Engineer: The target is the Rho termination factor N-terminal domain-containing protein from Sphingomonas, possibly just one domain of it: MKKIYLIGAAMVGTKLRYPSDGVIETSPEQADDLVKAGLARVDDLDSLKVDELRAIALAESVSVGPAVLKDDLIAAIRARRQNKA

The starting design is a 94-residue minibinder: SRKKRIVREIQKVLAQMIKKVRADKKSSAKEKKAKITRVEQIGEPADYFGSIGPSAQRILIKAMLEKAAALGEKYPELEKLSLKLLKVARKLEN

Here is the predicted structure of the unmutated complex.
Amino acid sequence: MKKIYLIGAAMVGTKLRYPSDGVIETSPEQADDLVKAGLARVDDLDSLKVDELRAIALAESVSVGPAVLKDDLIAAIRARRQNKA
Amino acid sequence: SRKKRIVREIQKVLAQMIKKVRADKKSSAKEKKAKITRVEQIGEPADYFGSIGPSAQRILIKAMLEKAAALGEKYPELEKLSLKLLKVARKLEN
């Protein structure tokens, strides 16, 4: 299973899904197809270092405090992606 | 250093964009503020380059390139400067 987030509305399996659905887990093959089509991006936040997560937060305009835990940083980025799209 | 020179070149292009937006007599103050805010958001990651590691730098470079391309698509009057910005910023990928 691979984690993705949608850029716009897309068929995932037999169901129409939306960016507001948040993180979607699907087969690696389907994830690759959606990413190649420009409809999704990979969510690899759980595997990233704190400085990489802070770079993503800055790039995606997510405001975070200096003392937040890694899990809080991940949750903030995911919440922004879910609401911004 | 090479990356430091490229970052300064990026900042010069961003300053040219802001100057052009401010000089445009056809835009309202509200429109100018919106354009300047977008331009400043592109440059914000450059302030952090010296304090982060290479993998974080690559994330910020990718974001900068995406925002620069989007800027030129949204504001045709900035298209030529956004293309110049993309050229310079792509040097950071090497």

How does it sit?

Analyst: All the structures and binding effects here are computed, not measured in a laboratory. The binder lays its third helix against a helical stretch of the target. Binder Ser55 hydrogen-bonds to target Glu52, and binder Ala56 rests against target Asp51 and Glu52. Binder Ile59, Leu60 and Ala63 together cover the target's nonpolar Ala55, Ile56, Leu58 and Ala59. Further along, binder Glu66 forms a salt bridge with target Arg41, and binder Lys67 hydrogen-bonds to the backbone of target Ala59. From the second helix, binder Glu44 and Tyr48 lean on target Leu58.

Engineer: Each edit goes into the best binder so far, which we'll call the reference. Would the Gly50→Leu design be expected to bind less well than the start?

Analyst: No, about as well. Position 50 is in the second helix, and neither glycine nor leucine keeps a contact with the target there, so the added nonpolar bulk seems to go unused. Binder Glu44 loses its contact with target Leu58, at no evident cost. The start remains the reference.

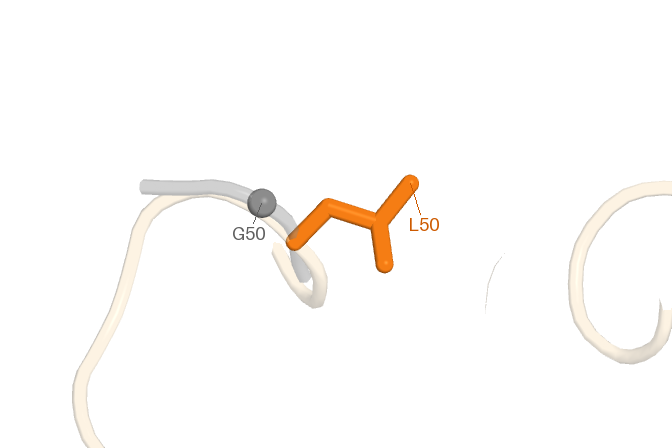
Gly50→Leu, with the old side chain gray and the new one orange; target residues, blue in close-ups, are too distant to appear here. These views use one predicted model apiece and draw its polar contacts as dashes; the description keeps to bonds found in a majority of the models.

Engineer: True or false: Tyr48→Phe, Ala63→Val and Lys67→Gly together would cost some predicted binding.

Analyst: True, binding is lost, and the edits are dropped. The design has no reliable placement on the target, so only the old contacts offer clues. Glycine cannot reproduce the lysine's hydrogen bond to target Ala59, valine may crowd that same alanine, and phenylalanine removes a hydroxyl from the ring beside target Leu58. No single edit can be blamed.

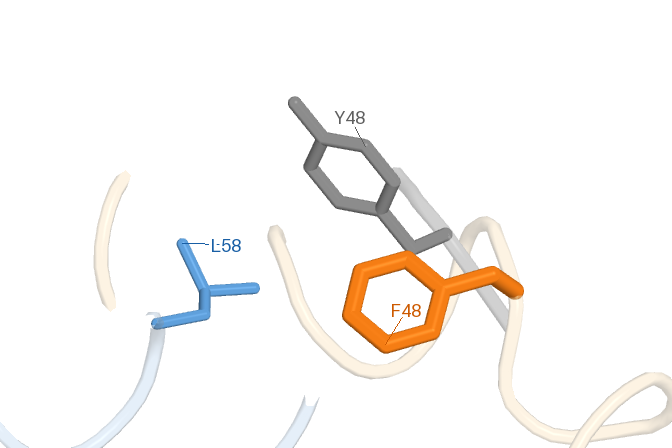
Tyr48→Phe, shown with target Leu58.

Engineer: How is predicted binding affected by Glu44→Asp with Glu66→Leu?

Analyst: Negatively, so the reference stands. Aspartate shortens the side chain that meets target Leu58, and leucine has no charge to pair with target Arg41. Losing that salt bridge is a plausible cause, but the edits come together and the new binding arrangement is uncertain.

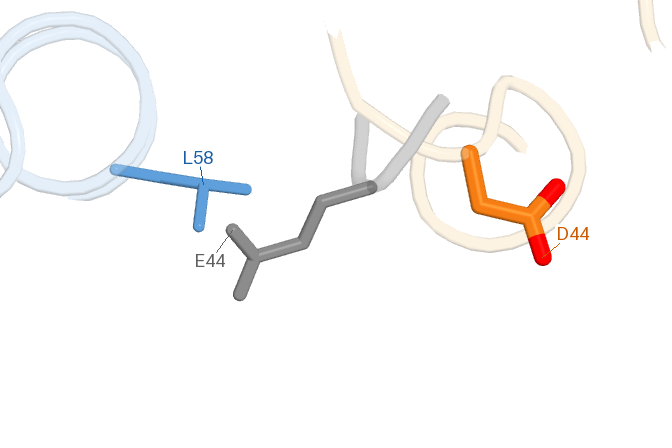
Glu44→Asp, shown with target Leu58.

Engineer: Categorise Ser55→Tyr by its prediction: affinity-enhancing, affinity-reducing or affinity-neutral.

Analyst: Affinity-reducing, and it isn't kept. The small serine hydrogen-bonds to target Glu52, whereas the tyrosine design finds no convincing fit. Tyrosine also has a hydroxyl, but carries it on a large, rigid ring that probably cannot make the same bond.

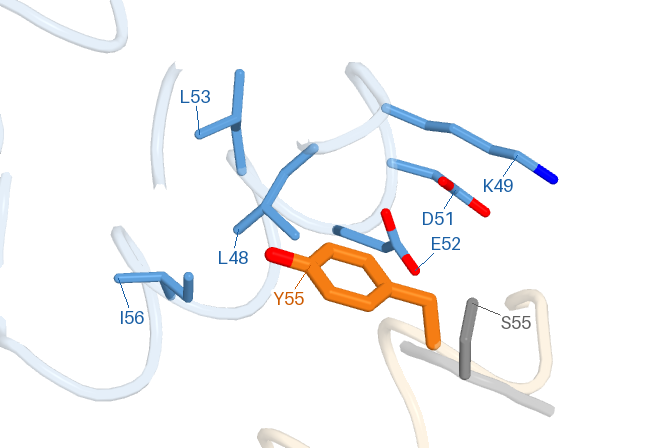
Ser55→Tyr laid onto the earlier design's pose, with target residues including Leu48, Asp51, Glu52 and Ile56.

Engineer: Would a design with Tyr48→Phe and Ser55→Lys bind less well than the reference?

Analyst: No, it is predicted to bind better, and it becomes the reference. Binder Lys55 lies against target Glu52 without the serine's hydrogen bond, while binder Phe48 gives up the tyrosine's contact with target Leu58. A positive charge may suit this acidic part of the target, although no salt bridge appears and neither edit can take the credit alone.

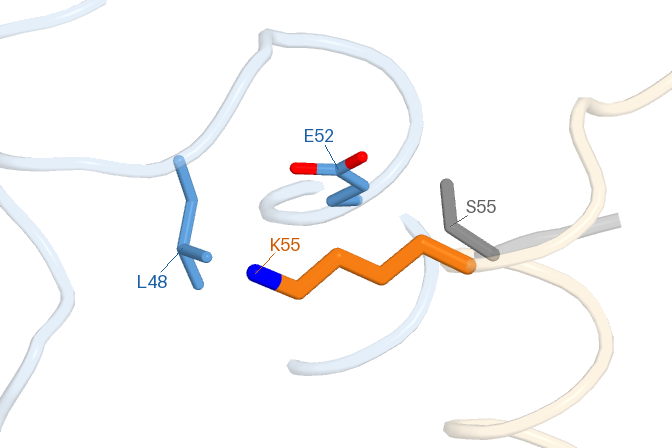
Ser55→Lys, shown with target Leu48 and Glu52.

Engineer: True or false: Leu86→Ile would cost the binder some of its binding.

Analyst: False; it gains predicted binding, and Ile86 is carried forward. The position is in the fourth helix, and neither side chain has a lasting contact with the target. The contacts don't explain this gain.

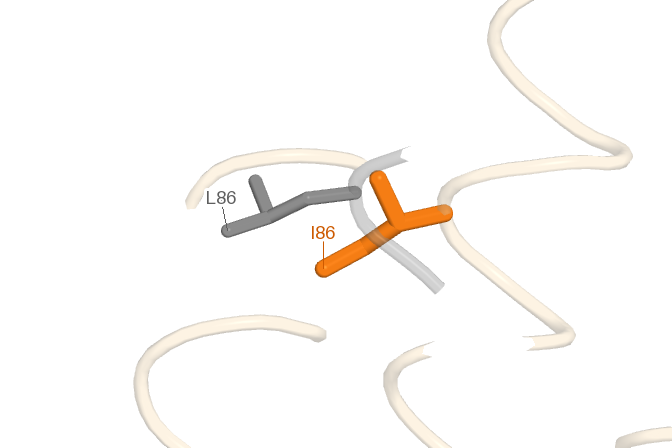
Leu86→Ile, with no target residue near enough to draw.

Engineer: What do Pro45→Tyr and Ile52→Ala do to modelled binding?

Analyst: They improve it, and both join the reference. In the second helix, the proline meets only target Leu58, while the tyrosine reaches target Ala59 too. In the binder's loop, Ala52 grazes target Asp51 just as isoleucine does. Elsewhere, binder Phe48 now settles against target Asp51, Arg54 and Ala55, and binder Leu60 leaves target Leu58. The second helix may be seated better, through either edit or both.

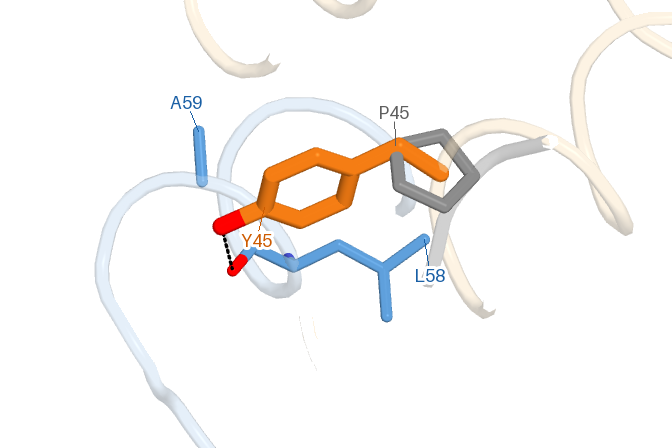
Pro45→Tyr, shown with target Leu58 and Ala59.

Engineer: Is Glu44→Asp alone expected to enhance affinity, reduce it or be neutral?

Analyst: It is predicted to be neutral, so the reference keeps Glu44. Either acidic side chain only brushes target Leu58, which suggests that the difference in length matters little at this edge of the interface.

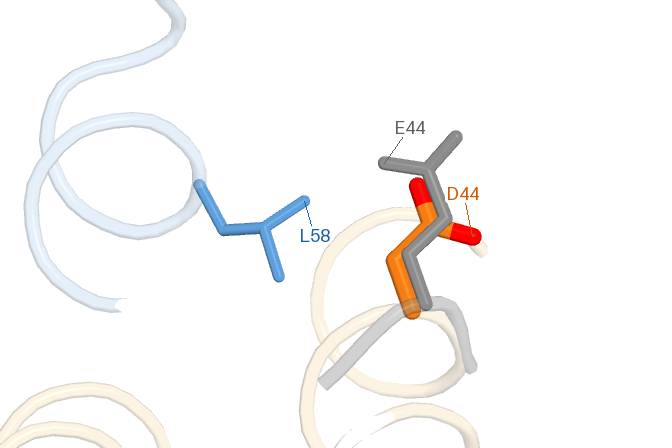
Glu44→Asp beside target Leu58.

Engineer: Would the Ala56→Met design bind less well than the reference?

Analyst: Yes, far less well by prediction, and alanine stays. Binder Ala56 sits directly against target Asp51 and Glu52, and with methionine the binder can no longer be placed with confidence. There is probably room for a methyl group and little else, so a long side chain would hold the helices apart.

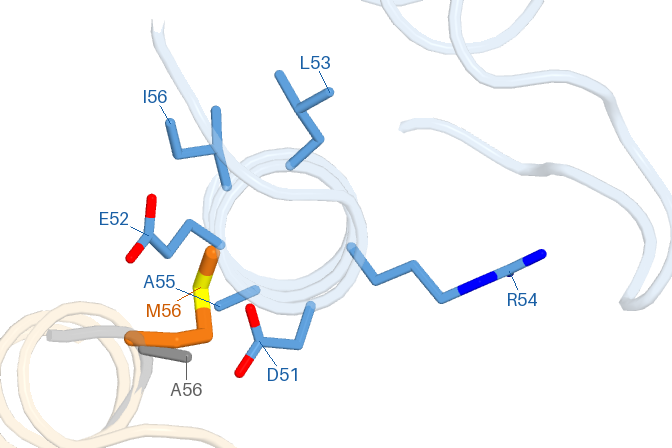
Ala56→Met laid onto the earlier design's pose, with target residues Asp51 through Ile56.

Engineer: True or false: Glu44→Phe with Lys55→Glu would weaken binding.

Analyst: True, the predicted loss is large, and neither edit is kept. No dependable complex emerges. Replacing binder Lys55 with glutamate would put a negative charge against target Glu52, so repulsion is a reasonable inference. The bulky phenylalanine, replacing a side chain that only skims target Leu58, could also contribute.

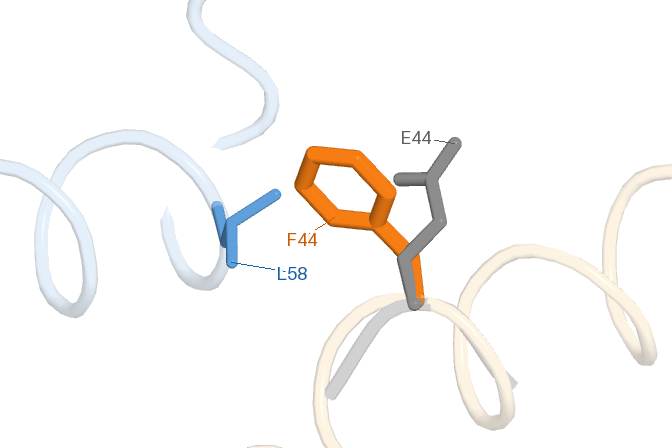
Glu44→Phe laid onto the earlier design's pose, with target Leu58.

Engineer: How is computed binding affected by Lys20→Ala?

Analyst: It isn't, really. This position in the first helix has no stable contact with the target as lysine or as alanine, so the interface appears not to need its charge. The reference is unchanged.

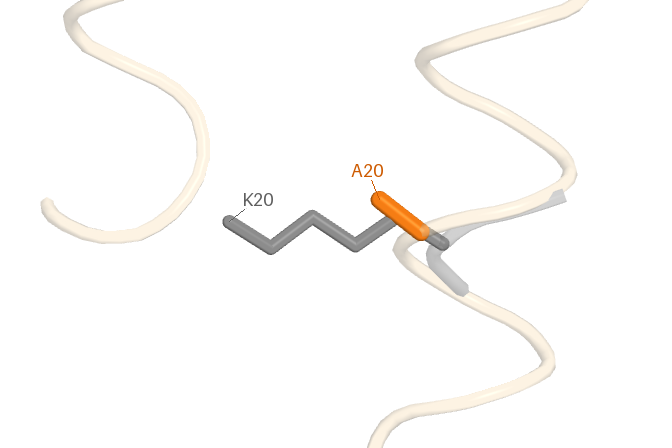
Lys20→Ala, with no target residue close enough to show.

Engineer: Categorise Lys55→Arg with Leu60→Ile: enhancing, reducing or neutral for predicted affinity.

Analyst: Strongly reducing, so both are discarded. Arginine keeps the positive charge and still lies against target Glu52. Binder Leu60 rests on target Ala55, but isoleucine scarcely reaches it. Isoleucine branches closer to the backbone and may fill that space poorly, though the arginine cannot be ruled out as a cause. Even chemically conservative edits can be costly within an interface.

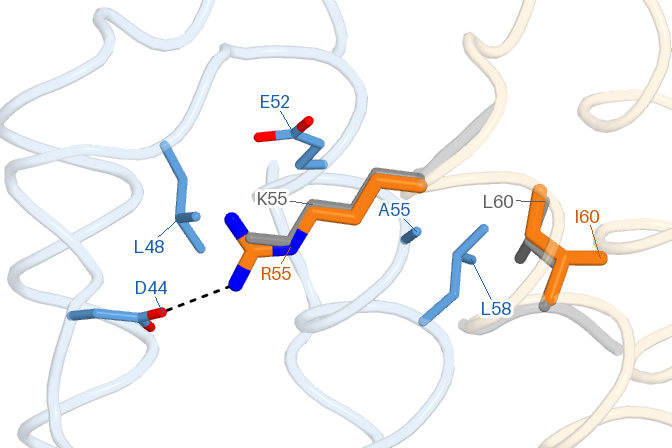
Lys55→Arg and Leu60→Ile, shown with target Asp44, Leu48, Glu52, Ala55 and Leu58.

Engineer: Would a design with Glu44→Asp and Lys55→Met be expected to bind less well than the reference?

Analyst: Yes, less well, and the reference holds. Binder Asp44 keeps the faint contact with target Leu58, and methionine meets target Glu52 as lysine does. Since Glu44→Asp alone is about neutral on this reference, the methionine is the likely cause. It is long and flexible like lysine but uncharged, which suggests the charge is useful here.

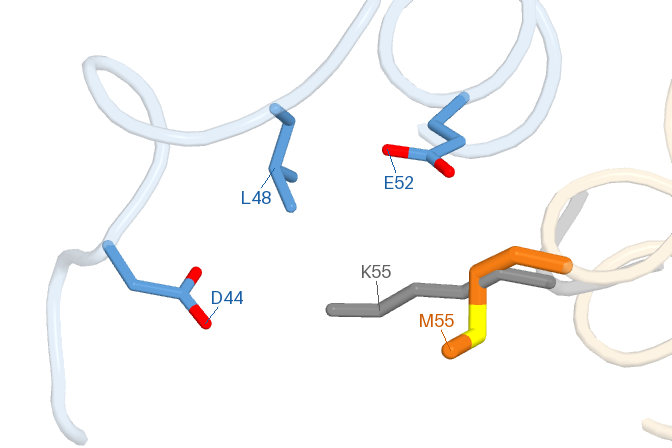
Lys55→Met, shown with target Asp44, Leu48 and Glu52.

Engineer: True or false: Glu44→Asp, Tyr45→Ser and Asn94→Gln together would cost some binding.

Analyst: False; predicted binding improves, and all three enter the reference. Serine gives up the tyrosine's contact with target Ala59 and only grazes target Leu58, as binder position 44 does before and after. Position 94, at the binder's end, has no steady contact either way.

The gains lie elsewhere. Binder Leu60 returns to target Leu58, and binder Lys67 hydrogen-bonds to the backbone of target Leu58 and Ala59, although binder Phe48 loses target Ala55. A smaller residue at binder position 45 may let the third helix settle closer, but that edit isn't isolated.

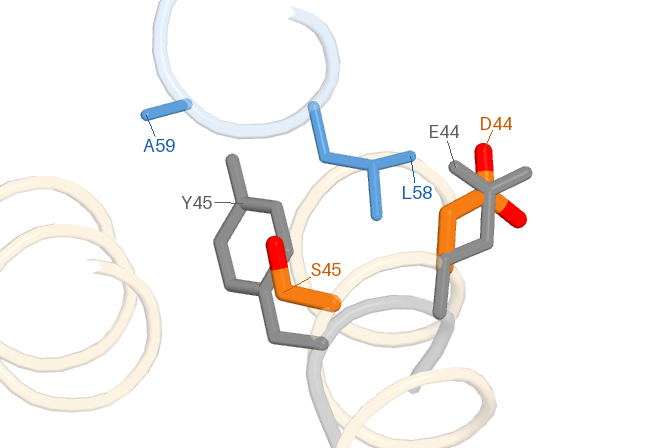
Tyr45→Ser and Glu44→Asp, shown with target Leu58 and Ala59.

Engineer: How does predicted binding respond to Phe48→Thr with Lys67→Ser?

Analyst: Very negatively, and neither is carried forward. Binder Phe48 spans target Asp51, Arg54 and Leu58, while threonine retains only the leucine. Binder Ser67 loses the lysine's backbone hydrogen bonds and its contact with target Ala59, and binder Leu60 slips off target Leu58. Both replacements seem too short, though their shares of the loss can't be separated.

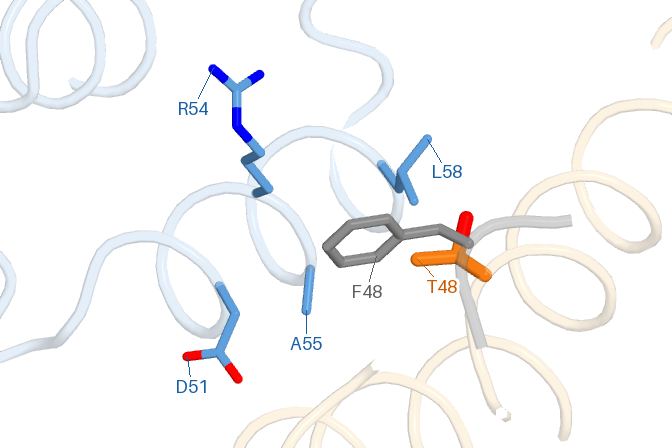
Phe48→Thr, shown with target Asp51, Arg54, Ala55 and Leu58.

Engineer: Where does the prediction put Phe48→Arg: affinity-enhancing, affinity-reducing or affinity-neutral?

Analyst: Affinity-reducing by a wide margin, so phenylalanine stays. Arginine still meets target Arg54 and Leu58, but it loses target Asp51 and brings its positive charge close to that of Arg54. Binder Leu60 also loses target Leu58, and binder Lys67 its hydrogen bond to target Ala59. Repulsion at one position plausibly unsettles the neighbouring contacts.

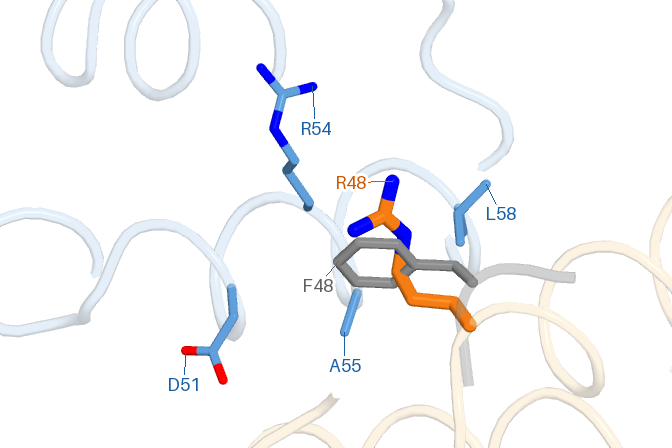
Phe48→Arg, shown with target Asp51, Arg54, Ala55 and Leu58.

Engineer: Which design is best overall?

Analyst: The one carrying Glu44→Asp, Pro45→Ser, Tyr48→Phe, Ile52→Ala, Ser55→Lys, Leu86→Ile and Asn94→Gln relative to the start. It is predicted to bind far better than the starting design, with a confidently modelled interface. Its sequence is: SRKKRIVREIQKVLAQMIKKVRADKKSSAKEKKAKITRVEQIGDSADFFGSAGPKAQRILIKAMLEKAAALGEKYPELEKLSLKLIKVARKLEQ

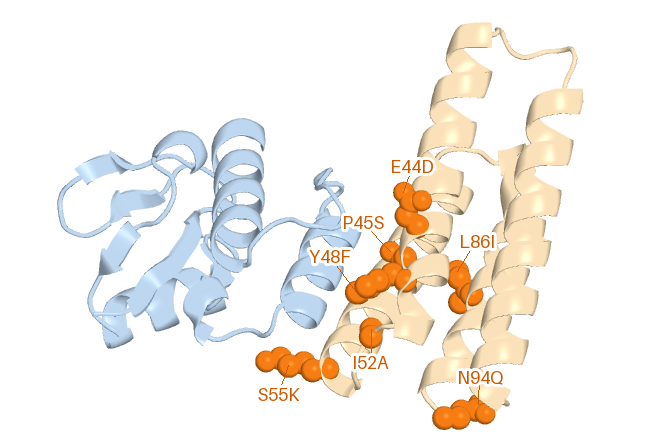
The whole final complex, with the target pale blue, the binder pale orange and the side chains that differ from the start as orange spheres.

Engineer: So what does this target want from a binder?

Analyst: The predictions favor a close-fitting helix that matches both the acidic and the nonpolar parts of the site. At the acidic end, they favor lysine at binder position 55 beside target Glu52, and a small alanine at 56, with the backbone of binder Gly53 hydrogen-bonding to target Asp51. Nonpolar Ile59, Leu60 and Ala63 on the binder cover target Ala55, Ile56, Leu58 and Ala59, though none of the three is edited alone. Binder Lys67 supplies a long hydrogen-bond donor for the target's backbone, and binder Phe48 lays an uncharged ring across target Asp51, Arg54 and Leu58.

On the binder, the predictions disfavor bulk at 56, arginine at 48, and tyrosine or methionine at 55. Less certainly, because the edits come in combinations, they also disfavor a negative charge at 55, Arg55 paired with Ile60, and short side chains at 48 and 67.